# Fitting a helical minibinder to a bacterial oxidoreductase

The target, a Pseudomonadota oxidoreductase, has this sequence: MKIIAAHEHQPSPAGQKVIELPNDANPFELDLAGVDRIDLQFPKFTDGRAFSQARLLRGRLKFAGELRATGDVLIDQLVQMARCGFDVAVLREGVDMADAQRQFDRFKAFYQGDVTHPLPHFREAA

The 63-residue minibinder starts as: RSYEELEEIYEFLFWHYYYKRVGGESYLSESEQNWLIKVYKLSKSELKKFQKDFEEFWKKYFQ

Predicted structure:
């Protein structure tokens, strides 16, 4: 997963079909034909519906395009975003990029490669 | 329900409980509950059972 600053994010890239998916949308209702990128919304970090949207898009719907996390994207969410199948996380304005990259690299190396079940234990946080 | 659906439902509950505690918010909002019910076609009683089972899991692993 790539981490980019807010100013590096282009909402309407030329020659690409992008869906801006509201966090209350049902992924099973989407028409994914020809879609290059889906921008999933985190309106606040306490609203995690976009994590579940990403998991459904990758695991159930087999979407192969880019999944991008946008909005209230914080450092401690980055590992979970990567595990849900996000390709890009766009940091909210004011987040320290160097700290975000350092924290992500540390937790990525420690965390398992798949989402563990029946729940993500968050065992790596200990 | 399939094992895959159970994983997805409990992951939804886990990350909402985690981040809501960090943010000082109460548990799932009505809209968050309704989203889960709609996507997985749950009954209200099924959701209450999942929340109760999740709370027992949380106490076991995070207390």
């Amino acid at each position: 997963m790539k981490i980019i600053a807010a100013h590096e994010h282009q909402p309407s890239p030329a020659g690409q079909k992008v869906i801006e998916l509201p966090n209350d949308a049902n992924p099973f209702e989407l028409d994914l034909a020809g879609v290059d990128r889906i921008d999933l919304q985190f309106p606040k970090f306490t609203d995690g519906r976009a994590f579940s949207q990403a998991r459904l898009l990758r695991g159930r719907l087999k979407f192969a395009g880019e999944l991008r996390a946008t909005g209230d994207v914080l450092i401690d969410q980055l590992v979970q975003m990567a595990r849900c199948g996000f390709d890009v996380a766009v940091l909210r304005e004011g987040v320290d990029m160097a700290d975000a990259q350092r924290q992500f690299d540390r937790f990525k190396a420690f965390y398992q490669g798949d989402v563990t079940h029946p729940l993500p234990h968050f065992r790596e946080a200990a | 329900r399939s094992y895959e659906e159970l994983e997805e439902i409990y992951e939804f509950l886990f990350w909402h409980y985690y981040y809501k505690r960090v943010g000082g918010e109460s548990y799932l909002s009505e809209s968050e509950q309704n989203w889960l019910i709609k996507v997985y076609k749950l009954s209200k009683s099924e959701l209450k059972k999942f929340q109760k089972d999740f709370e027992e899991f949380w106490k076991k692993y995070f207390q």

The binder has three helices. Helix 1 runs from the target's R60 and R55, past F51 and Q80, to a target loop containing K44, F45, T46 and D47. Helix 2 lies against the target's D24, F28 and R49, and helix 3 reaches the target loop around L119.

The structures and binding outcomes here are all computer predictions, not measurements. Each mutant is made from, and compared with, the best binder so far, called the reference.

## Helix 1 and the neighbouring tryptophan of helix 2

What does Y3I do at the beginning of helix 1? Predicted binding is essentially unchanged. Neither tyrosine nor isoleucine keeps a lasting contact with the target here, which may explain the indifference. The binder's F14 and W15 gain contact with the target's L119, but the starting design remains the reference.

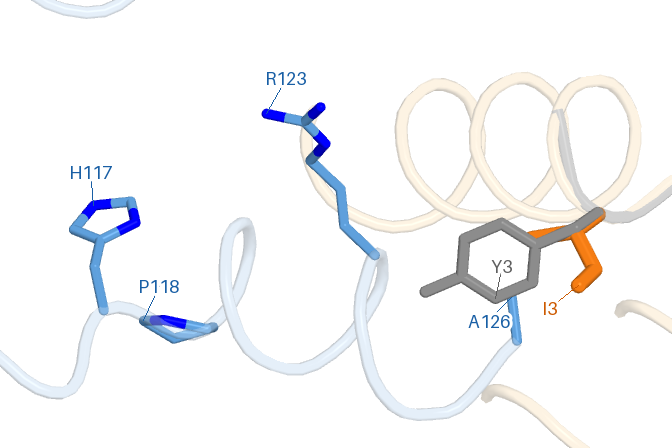
Y3I near the target's H117, R123 and A126, with the old side chain gray, the new one orange and target residues blue. Only one of the repeated predictions is pictured each time, with dashes for its possible hydrogen bonds; some don't hold up in repeat predictions, and the text doesn't count them.

How do E4L, W35F and F50Y fare together? The mutant comes out far behind in the prediction and cannot be placed reliably on the target. In the reference, the binder's E4 forms a salt bridge with the target's R60, while W35 lies against the target's D24, R49, S52 and Q53 and hydrogen-bonds to its A25 backbone. Leucine lacks the charge and phenylalanine the hydrogen-bond donor, so either loss could matter.

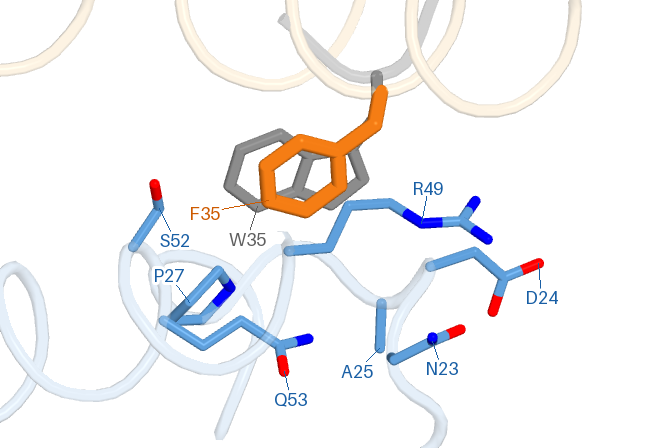
W35F among the target's D24, A25, R49, S52 and Q53.

What if E7D shortens an acidic side chain by one carbon? This mutant is predicted to bind more tightly and becomes the reference. Aspartate keeps glutamate's salt bridge to the target's R55 and also pairs with its R123, while the binder's F57 gains contact with the target's F122. The shorter side chain may hold the charge better between the arginines.

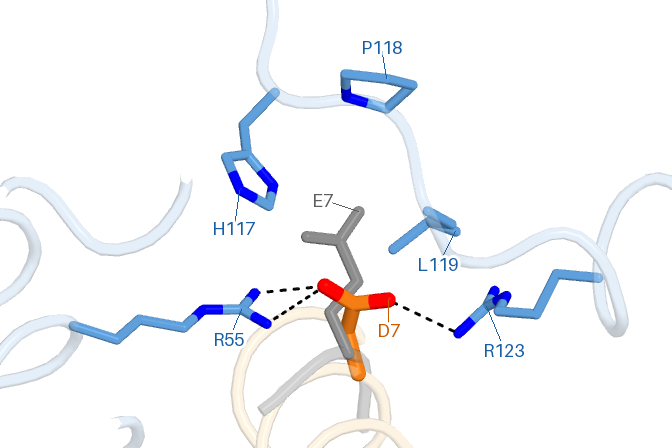
E7D with the target's R55, L119 and R123.

And what does the smaller ring of W15H do? Predicted binding is improved, so H15 joins D7 in the reference. Like tryptophan, histidine touches and hydrogen-bonds to the target's Q80, but it also rests against the target's F51. The binder's H16 and K20 gain contacts with the target's D47 and T46, respectively, suggesting that a compact ring lets the helix settle closer.

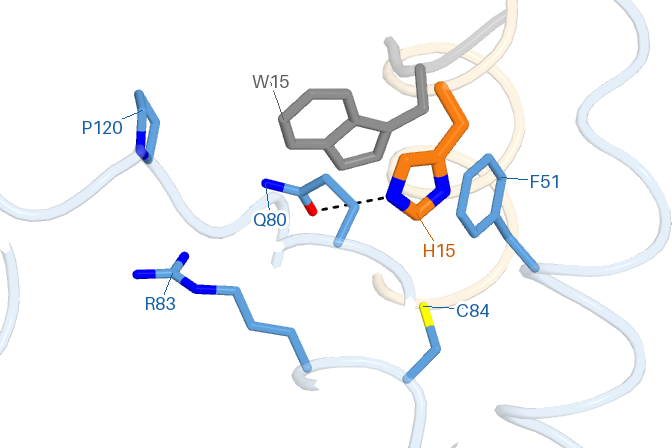
W15H beside the target's F51, Q80 and R83.

What comes of combining E8Y, F12L and F14L? Predicted binding is greatly reduced. The binder's Y8 still touches the target's R55, but positions 8 and 4 both lose their salt bridges to the target's R60. Position 12 trades the target's R49 for S52, and L14 finds the target's L119 and F122. The new contacts apparently fail to repay what is lost, though no single substitution can be blamed.

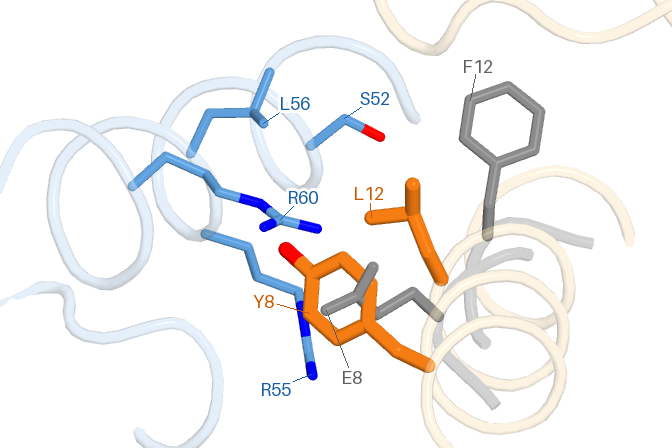
E8Y and F12L near the target's S52, R55 and R60, with the old binder overlaid on the new pose.

## The target loops around T46 and F122

In the loop after helix 1, what is the effect of E25Y? It is predicted to be harmful. Glutamate forms a salt bridge with the target's K44 and a hydrogen bond with its T46, whereas tyrosine only grazes T46. The binder's K20 also loses its hydrogen bond to that threonine's backbone. This polar edge seems to suit a carboxylate better than a ring.

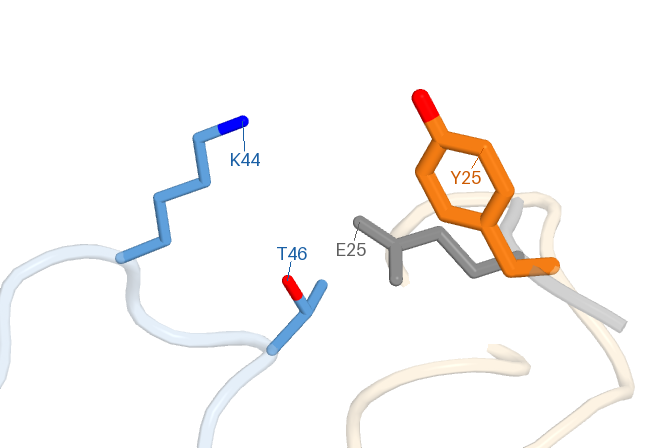
E25Y next to the target's K44 and T46.

What happens when G23M adds a side chain nearby? The mutant is predicted to bind more weakly. Methionine lies against the target's F45 and T46, which glycine hardly reaches, yet the binder's Y19 leaves the target's F51, and the binder's K20 and S31 lose hydrogen bonds. The added bulk may nudge the binder out of position, even though its K38 gains a salt bridge to the target's E29.

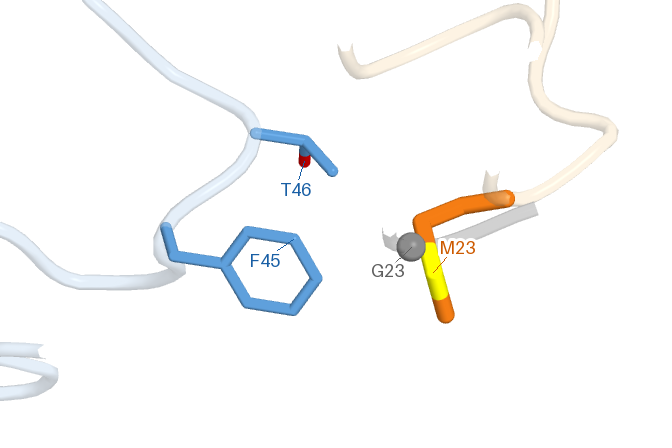
G23M beside the target's F45 and T46.

Over on helix 3, how does F54R fare? It falls far behind in the prediction. Phenylalanine leans on the target's F122, while arginine finds no lasting partner. Farther away, the binder's H15 and H16 lose contact with the target's F51 and R49, respectively, so the aromatic pairing may help seat the whole binder.

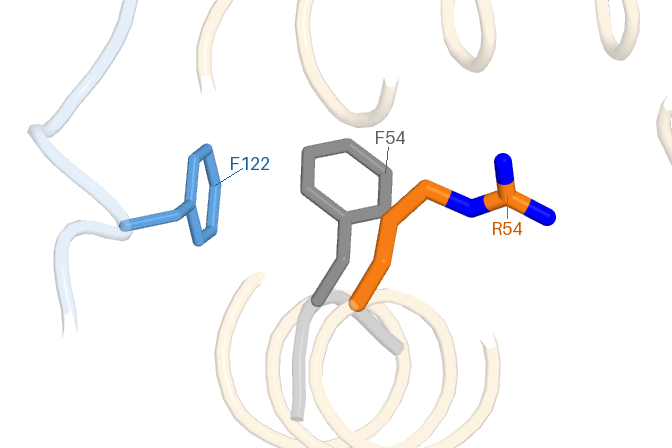
F54R with the target's F122.

What about Y3V, F14D and Y40E at once? The set is predicted to be very harmful, and no dependable bound arrangement emerges. In the reference, the binder's Y3 touches the target's R123, but its Y40 only brushes the target and its F14 has no stable partner. These modest contacts explain little. Replacing aromatic residues with acids might instead unsettle the binder's own fold.

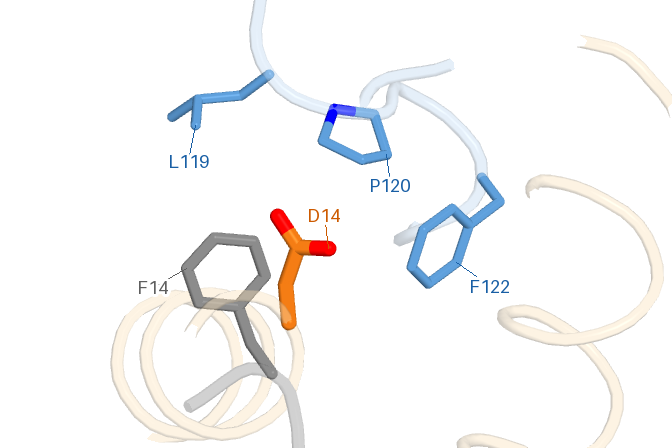
F14D near the target's L119, P120 and F122.

## Polar contacts along helix 1

What does an acid do at position 16, in H16E? Predicted binding is reduced. Histidine fits along the target's D47, G48 and R49 and hydrogen-bonds to the G48 backbone. Glutamate keeps a hydrogen bond there but gives up the close fit and brings a negative charge near the target's D47, so repulsion is a plausible cause.

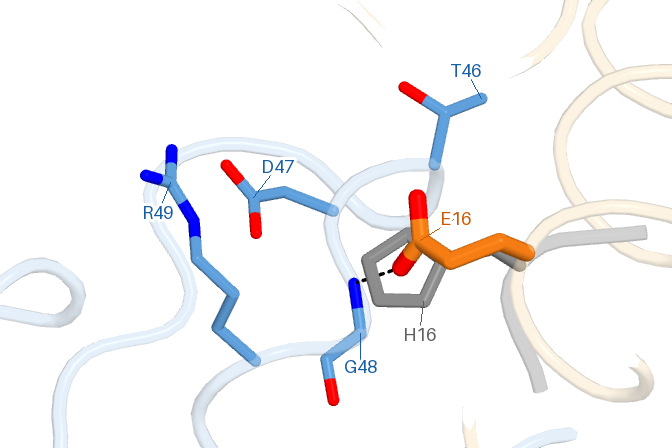
H16E alongside the target's D47, G48 and R49.

Does it matter if Y3F removes a hydroxyl? It does: the mutant is predicted to bind more weakly. The ring leaves the target's R123 for its A126. Y3I was harmless in the earlier prediction, when the tyrosine had no stable contact, so the value of this position may depend on the surrounding sequence.

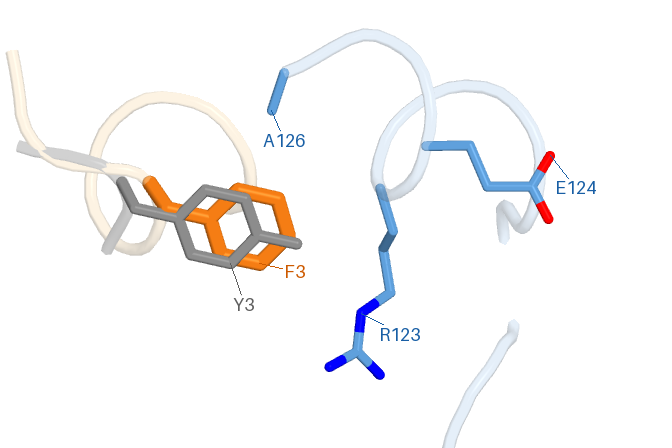
Y3F near the target's R123, E124 and A126.

Where do E8Q, G23L and E25T leave the design? They put it far behind in the prediction, with no trustworthy placement on the target. The mutant removes acids that pair with the target's R60 and K44, and adds bulk at binder position 23. This echoes earlier losses at these positions, but the contributions cannot be separated.

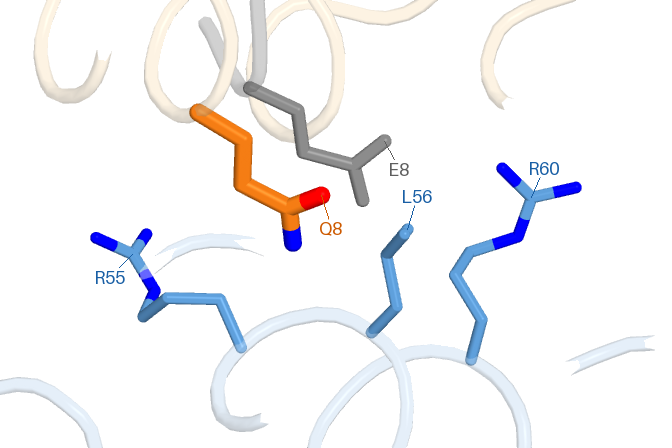
E8Q with the target's R55, L56 and R60.

What follows from E5D, E11D and R21A? Together they are predicted to be helpful, and all three enter the reference. The binder's D5 forms a salt bridge with the target's R60, which E5 only skimmed. D11 keeps the bridge to the target's R55 and adds its R83, which now also hydrogen-bonds to the binder's H15. Position 21 has no lasting contact either way. The richer charge network is a likely explanation, although no substitution is tested alone.

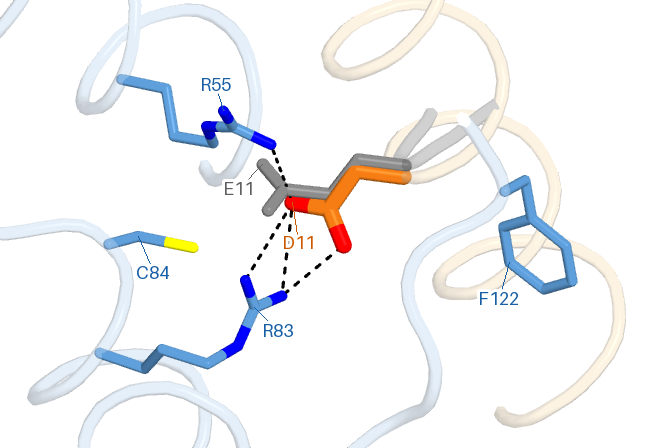
E11D near the target's R55, R83 and F122.

## Aromatic contacts and the arginine patch

How does the interface respond to K20R, W35Y and F57W, each within its chemical family? Predicted binding drops sharply. The binder's R20 loses lysine's hydrogen bond to the target's T46 backbone. Y35 keeps tryptophan's main neighbours but bonds to the target's S52 instead of its A25 backbone, and W57 loses the target's P120 and F122. Any of these could contribute, since similar chemistry need not preserve geometry.

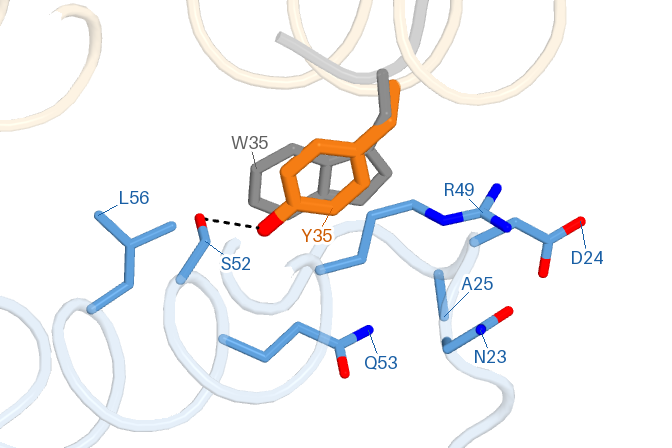
W35Y among the target's D24, A25, R49, S52 and Q53.

What if D7E restores the original glutamate alongside H15F and K20R? The mutant is predicted to bind much more weakly. E7 keeps the target's R55 but lacks aspartate's links to its R123 and H121. F15 still touches the target's F51 but cannot hydrogen-bond to its Q80 or R83, and position 20 again loses its backbone hydrogen bond. The thinner polar network probably matters, though the share of each substitution is unknown.

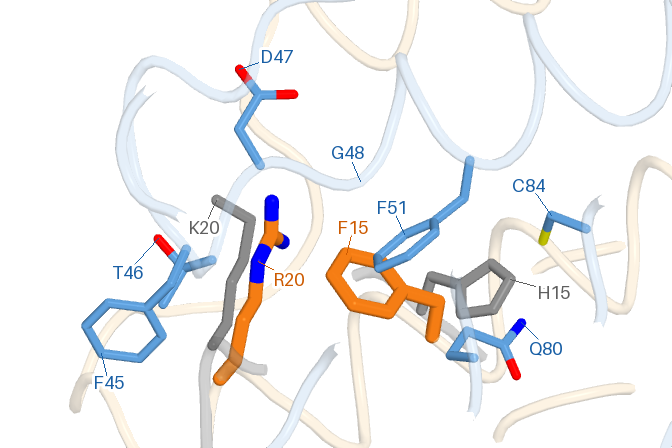
H15F and K20R with the target's T46, F51 and Q80.

What does a large ring do at position 5, in D5W? It is predicted to be very harmful. Tryptophan lies against the target's F28 and R60 but gives up the salt bridge to that arginine. The binder's D7 and D11 also lose their bridges to the target's R55 and R83, respectively, suggesting that accommodating the ring disturbs the acidic face of the helix.

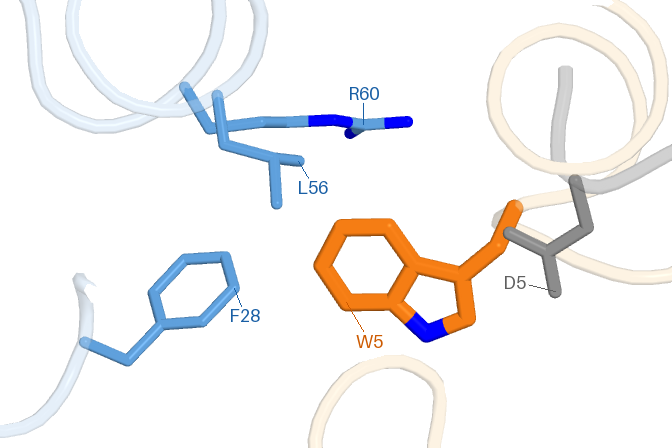
D5W beside the target's F28, L56 and R60.

## The interface as a whole

The best design carries E5D, E7D, E11D, W15H and R21A. It is predicted to bind much more tightly than the start, with a confidently modelled interface.

Its sequence is: RSYEDLDEIYDFLFHHYYYKAVGGESYLSESEQNWLIKVYKLSKSELKKFQKDFEEFWKKYFQ

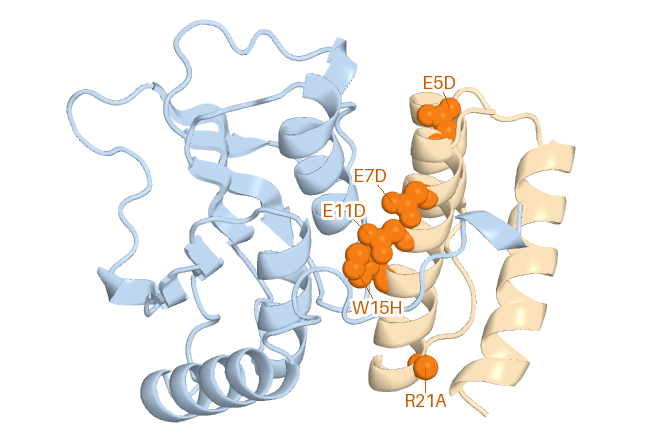
The final complex, with the target pale blue, the binder pale orange and side chains that differ from the start as orange spheres.

The predictions favor an acidic face on helix 1 to meet the target's arginines. The binder's E4, D5 and E8 pair with the target's R60, while the binder's D7 and D11 share the target's R55 and extend to its R123 and R83. Aspartate is favored over glutamate at position 7 on its own, and at 5 and 11 as part of a group.

Farther along, the predictions favor compact polar rings: histidine at 15 for the target's F51, Q80 and R83, and at 16 for its D47 to R49 stretch. Glycine suits position 23, an acid at 25 meets the target's K44, and phenylalanine at 54 meets its F122. The binder's K20, W35 and F57 also look worth keeping, though they are changed only in combinations, and its Y19 is well embedded but untested.

The modelled results argue against an acid beside the target's D47, arginine at binder position 54, extra bulk at 23, and trading salt-bridging acids for aromatic rings. On this surface, a larger side chain can gain local contact and still reduce predicted binding, apparently by displacing the polar contacts around it.